# A minibinder against a high-potential iron-sulfur protein

Target, a high-potential iron-sulfur protein from Pseudomonadota: MNRRHIILQTAGAVALALGGHHAASAAGVKLEESDPTAVSLGYREDTRKVDDKKYPKHAASQNCGGCQLFQGTPQAATAGCPLFAGKQVANGGWCSAWVKKA

Starting binder, 77 residues: MKSIEEEFEEAEKEKEIFIKVMRANKDNPNLDIIFKPLYSNFSRMLRRVGGFSEEEIKEYLKEFKKAYLTILEERKQ

Computed backbone of the complex, before any changes:
């Protein structure tokens, strides 16, 4: 995790306030459910849509926000996941590698 | 500004987390698809720290891979 301080030098440039103008130059790339690794691990953006017959260990209470590998706060809407090269996974999503955060 | 000691501690913590994830997934038929990106991430972390020699990095990665292979061997039982 980068511990860089956010420098607020906004000389009237409101764009610095939010991610709308945050350059997508970093690990902001969204993981698509069609991504081959996402398919292989059964990733869904909404845990409630996971096929329980295919993934019997799944429970709807399991989501990326509660996963050991989620690279954000538990409340972040999205965050990076090392299984997907740091692409952004949805907090409410799930994949077959899910492990409860200690 | 992190010290080399702090960077080593972070690398050890990341290794422990990734091994825990692999062990929790020992019965996942796609464990190899889990292992590969964790190995790549750990390798990148070790190189980012900057205090590890190539030999040390190879040894850390060898130990990490050994943990994965041990899990695979346990699965065969």

The site was made mostly of target loops, including Q68, L69, P82, L83, S96, A97 and V99, with S40 and L41 contributed by a helix. The binder's first helix met target Q68, L69, P82, A97 and V99. Its connecting loop hydrogen-bonded to target S96 and S40, and its second helix lay across target S40, L41, P82, L83 and A97.

All structures here, and every gain, loss or tie in binding, were computed rather than measured. Each variant was compared with the parent sequence, meaning the best design up to that point.

## Helix 1 and its outer positions

The first variant tried F8Y and A24L, and predicted binding rose. Binder position 8 stayed clear of the target as either phenylalanine or tyrosine. Position 24 rested against target V99 before and after, while the binder settled in a different orientation. Leucine offers a valine more nonpolar surface than alanine does, which may have helped, though the substitutions were not tested separately. Both entered the parent sequence.

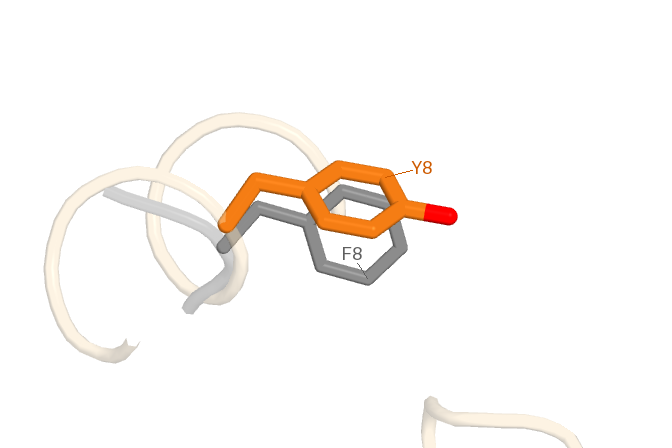
F8Y, with the old binder superposed on the new pose and no target residue near enough to draw; close-ups show old side chains in gray, new ones in orange and target residues in blue. Throughout, dashed lines are the polar contacts of just the one model drawn; the text counts only contacts that most of the models share.

Modelled binding by the E9R, E14R variant surpassed that of the parent sequence. Two acidic side chains on helix 1 became basic, making the binder more positive, but neither position held a lasting contact with the target in either form. The contacts therefore left the gain unexplained. Both arginines were carried forward.

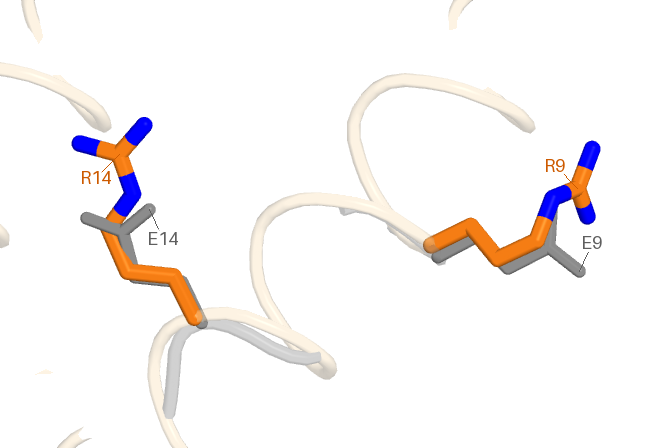
E9R and E14R, with no target residue near enough to draw.

The binder bearing A11S and K13E was predicted to underperform the parent sequence by a wide margin. Neither binder A11 nor K13 had engaged the target, yet the variant could not be placed reliably. Serine favors a helix less than alanine does and K13E reversed a charge, so an indirect effect was possible. The pair was dropped.

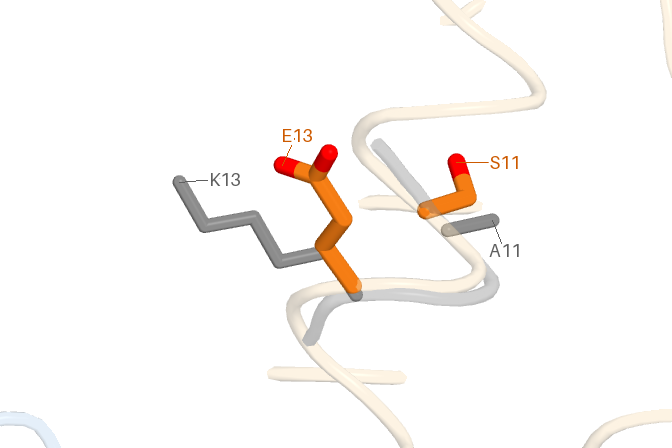
K13E and A11S, with the variant superposed on the parent's pose and no target residue near enough to draw.

A11S with E12R was computed to give a much worse binder and was also set aside. Both positions stayed away from the target, but the binder moved and its V21 lost touch with target Q68. A11S was common to this variant and the previous one, which made it a suspect without isolating it.

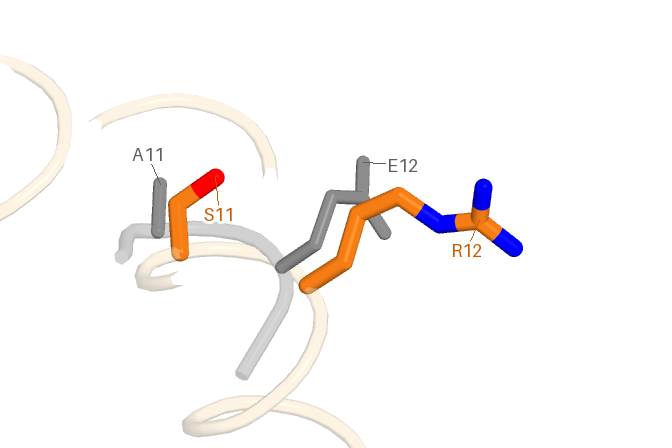
E12R and A11S, with no target residue within drawing range.

## The central face and the connecting loop

Following I17Y and N28L, the binder was expected to hold the target far less tightly. Binder I17 had leaned on target Q68, and N28 in the loop had hydrogen-bonded to both the backbone and side chain of target S96. Leucine's side chain cannot form those bonds, and tyrosine brought a bulky ring to position 17. No dependable complex emerged, and the parent sequence stood.

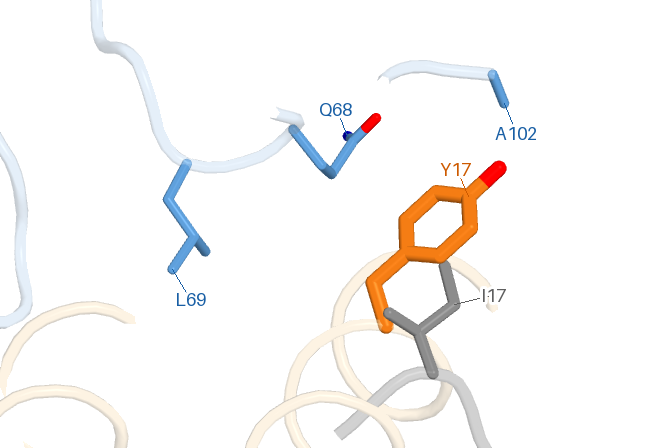
I17Y beside target Q68, L69 and A102.

With V21S and I34F, binding dropped steeply, per the model, and neither was kept. Binder V21 had nestled among target Q68, L69 and V99, while I34 on helix 2 had covered target L83 and A97. Serine offered less nonpolar surface at one spot and phenylalanine a wider, rigid shape at the other. Either could have spoiled the fit, but the variant's placement was too uncertain to tell.

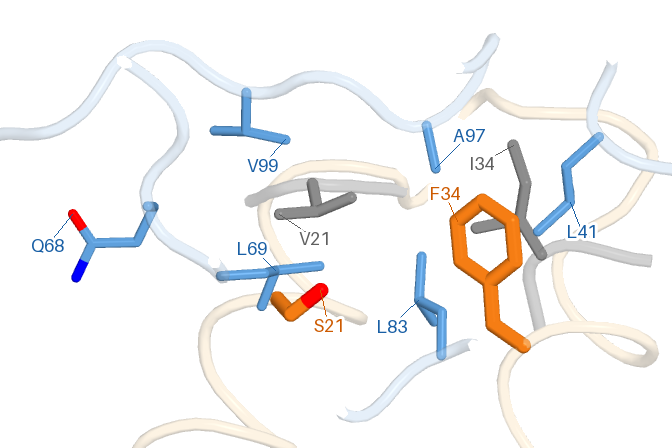
I34F and V21S with target L41, Q68, L69, L83, A97 and V99.

Predicted binding by the N25W, N41M variant trailed far behind that of the parent sequence. Binder N25 had sat against target A97 and hydrogen-bonded to its backbone, and binder N41 had touched target P82. No trustworthy arrangement was found. Tryptophan was probably a poor substitute for a small amide so near the target's main chain, although methionine may have contributed. Both were discarded.

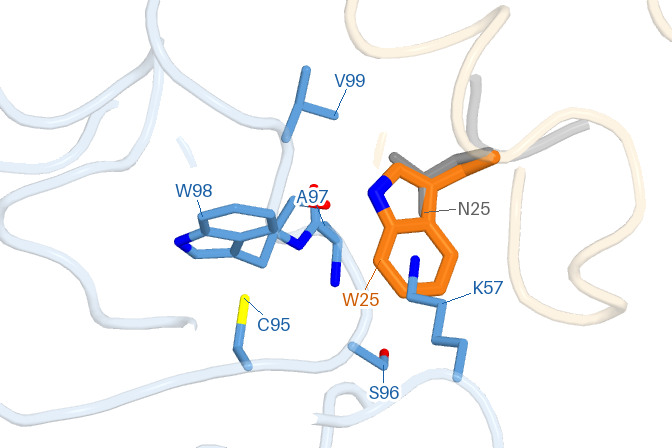
N25W, superposed on the parent's pose, near target K57, S96, A97, W98 and V99.

## Helix 2 and the neighboring contacts

The binder bearing I34V and P37I greatly underperformed the parent sequence in the prediction and was not retained. Valine, one carbon shorter than binder I34, only grazed target L41, L83 and A97. Binder I37 still met target L83, as proline had. However, binder I33 came away from target S40 and L41, and binder L38 from target P82, suggesting that helix 2 no longer sat as closely along the site.

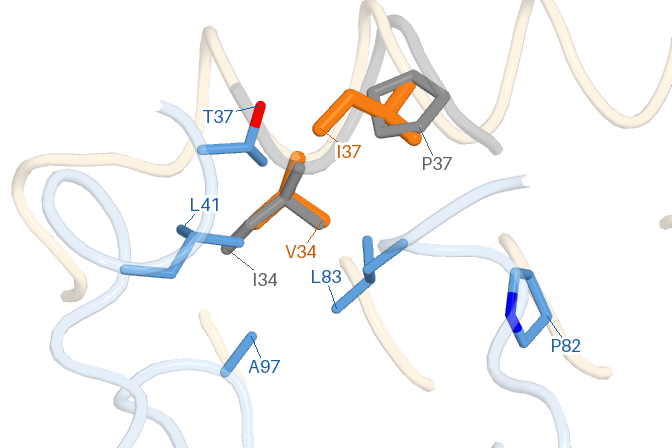
I34V and P37I with target T37, L41, P82, L83 and A97.

N25L with I34A was modelled as a much weaker binder and was passed over. Leucine removed the amide that had bonded to the backbone of target A97, and alanine removed most of the side chain that had covered target L83 and A97. Both substitutions thus acted on the same patch, and the binder found no well-defined position.

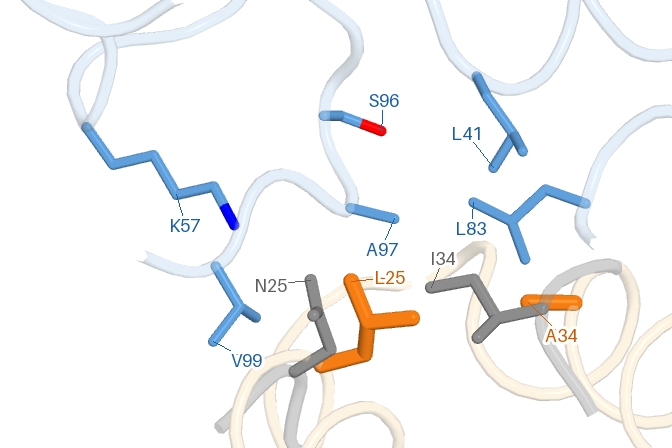
N25L and I34A, superposed on the parent's pose, near target L41, L83, S96, A97 and V99.

After V21A and N30L, the binder was expected to bind much less tightly, so the parent sequence remained. Binder A21 still reached target L69 and V99 but no longer Q68. Binder L30 lay against target S40 without the backbone hydrogen bond that asparagine had made. The binder also repositioned, and its I33 lost target S40. Nonpolar contact may have been a poor exchange for that loop bond.

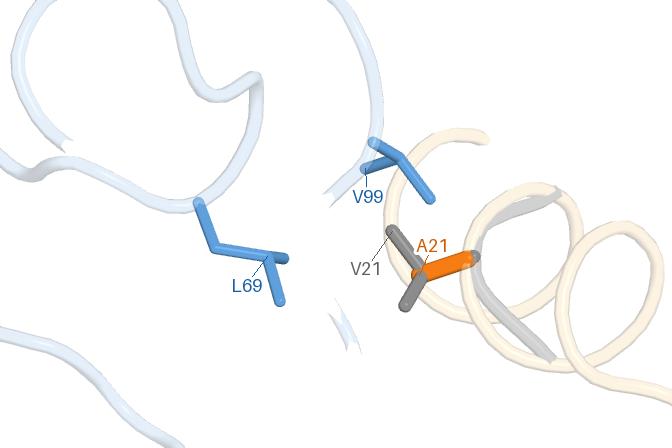
V21A with target L69 and V99, the old binder superposed on the new pose.

N25V and I34E were tried next; modelled binding fell sharply, and both were dropped. Valine at binder position 25 had no polar group to offer the backbone of target A97. Glutamate at 34 put a charge where isoleucine had met nonpolar target L83 and A97, and burying an unpaired charge is usually costly. No credible complex was obtained to separate the two effects.

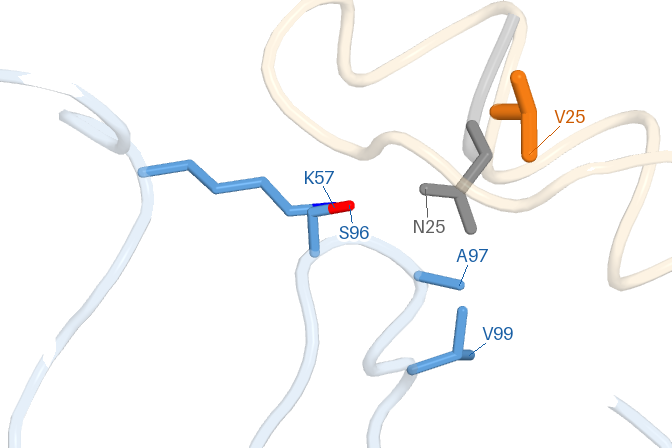
N25V, superposed on the parent's pose, near target K57, S96, A97 and V99.

## Around target Q68, L69 and A97

Computed binding by the F18Y, V21Q variant resembled that of the parent sequence. Binder Y18 kept phenylalanine's contacts with target L69 and P82. Binder Q21 still lay against target L69 and V99, and its amide hydrogen-bonded to target Q68 and the backbone of target A97. The binder adjusted its position, and the backbone of its I17 also bonded to target Q68. The new bonds may only have repaid the cost of taking polar groups out of water. With no clear gain, the parent sequence was kept.

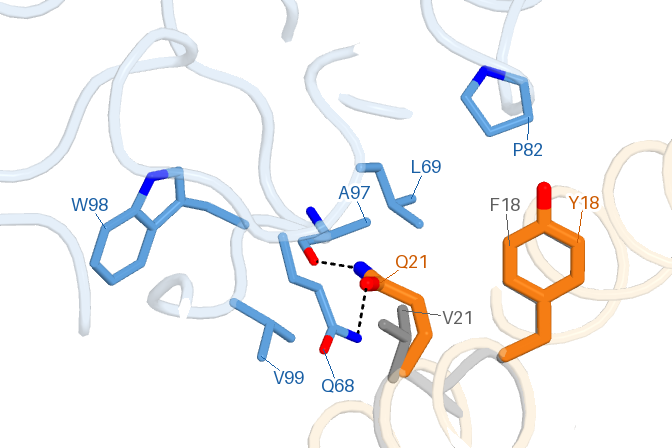
V21Q and F18Y with target Q68, L69, P82, A97 and V99, the old binder superposed on the new pose.

The binder bearing K20N and I34K was predicted to perform far below the parent sequence and went no further. Binder K20 had only brushed target A102, whereas I34 had been seated on target L83 and A97. The variant's location on the target was unresolved. A lysine charge on that nonpolar patch seemed the likelier cause, though K20N was not tested alone.

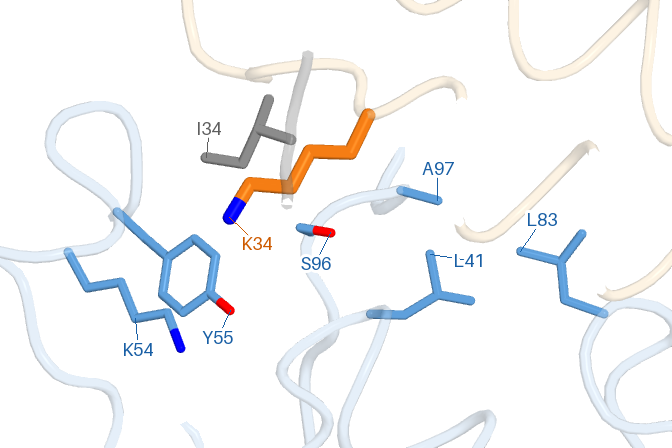
I34K near target L41, K54, Y55, L83 and A97.

V21I with L24I was computed to be a worse binder and was not adopted. Binder I21 kept target L69 and V99 but lost Q68, while I24 touched target V99 as leucine had. Both positions stayed hydrophobic, so the decline probably reflected side-chain shape.

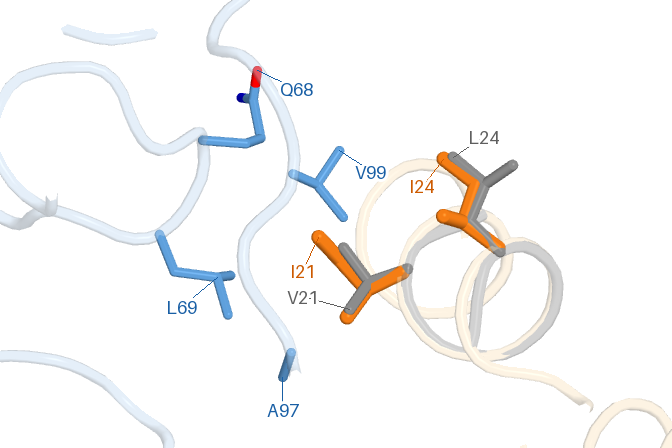
V21I and L24I with target Q68, L69, A97 and V99, the old binder superposed on the new pose.

Following V21M and P37I, predicted binding was far weaker, and the parent sequence stayed in place. Binder M21 preserved valine's contacts with target Q68, L69 and V99, and I37 still met target L83. The losses lay along helix 2, where binder I33 left target S40 and L41, and binder N41 left target P82. Both P37I variants thus displaced I33, which suggested that proline's compact ring or its effect on the backbone helped seat this helix.

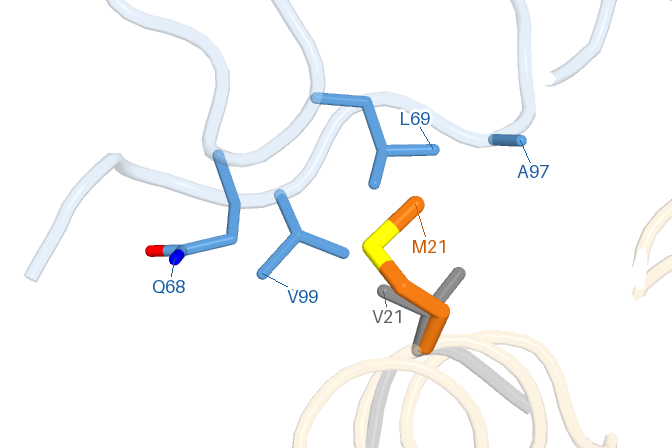
V21M with target Q68, L69, A97 and V99, the old binder superposed on the new pose.

## The approach to target S96 and A97

N25V and N28S were tried together; binding dropped heavily, per the model, and neither was carried forward. Binder V25 still touched target A97 but lacked the hydrogen bond. Binder S28, though polar, made no lasting contact, perhaps being too short to reach target S96. The binder slid, its V21 losing target Q68 and V99 and its I33 losing target S40. The two asparagines may have held the surrounding contacts in register.

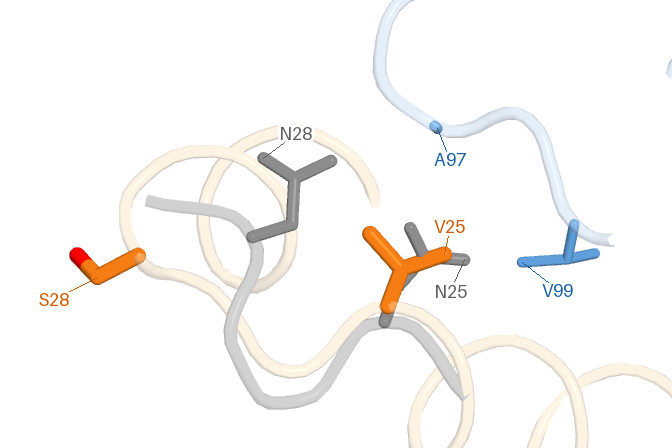
N25V and N28S with target A97 and V99, the old binder superposed on the new pose.

Predicted binding by the N28Q, I34Y variant fell far short of the parent sequence, and it was rejected. Glutamine kept the amide with which binder N28 had bonded to target S96, but on a longer arm. Tyrosine put a large ring where binder I34 had fitted against target L83 and A97. The complex could not be modelled with any certainty, and either mismatch could have been responsible.

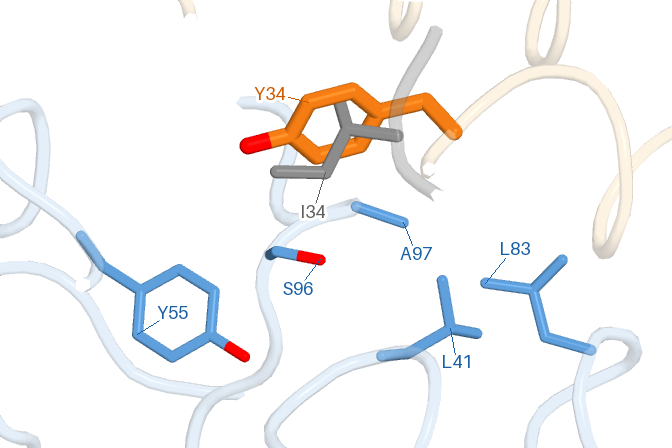
I34Y near target L41, Y55, L83, S96 and A97.

## What the target favored

The best design was the second variant, carrying F8Y, E9R, E14R and A24L: MKSIEEEYREAEKRKEIFIKVMRLNKDNPNLDIIFKPLYSNFSRMLRRVGGFSEEEIKEYLKEFKKAYLTILEERKQ

Its interface was modelled with confidence, and it was predicted to bind far better than the starting binder. It kept the original contacts, and binder L38 also reached target L69.

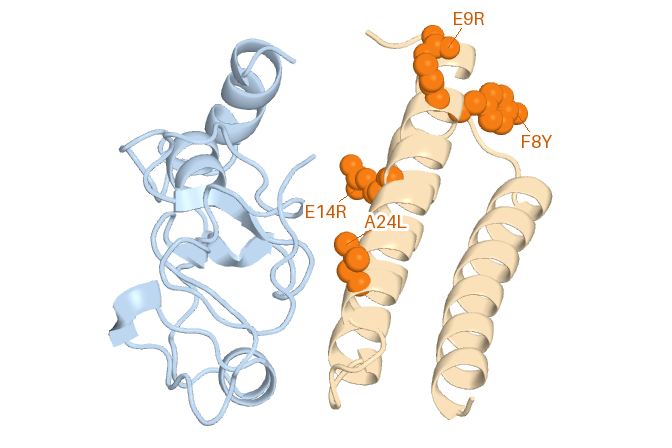
The final complex, with the target in pale blue, the binder in pale orange and side chains that differ from the start as orange spheres.

The predictions favored a closely fitted nonpolar face. On helix 1, that meant I17 against target Q68, an aromatic ring at 18 over target L69 and P82, V21 among target Q68, L69 and V99, and L24 on target V99. Glutamine at 21, able to hydrogen-bond, was tolerated alongside Y18. On helix 2, they favored I33 against target S40 and L41, I34 on target L83 and A97, and P37, L38 and N41 along the target's P82 and L83 loop.

They also favored asparagine at binder positions 25, 28 and 30, bonded to the backbone of target A97, S96 and S40 respectively. Away from the interface, the favored design had Y8, R9 and R14, for reasons the contacts did not reveal.

Every substitution came paired with another, so individual effects remained inferences. With that caution, the predictions argued against replacing those three asparagines, against smaller, aromatic or charged residues at binder position 34, and against P37I and A11S.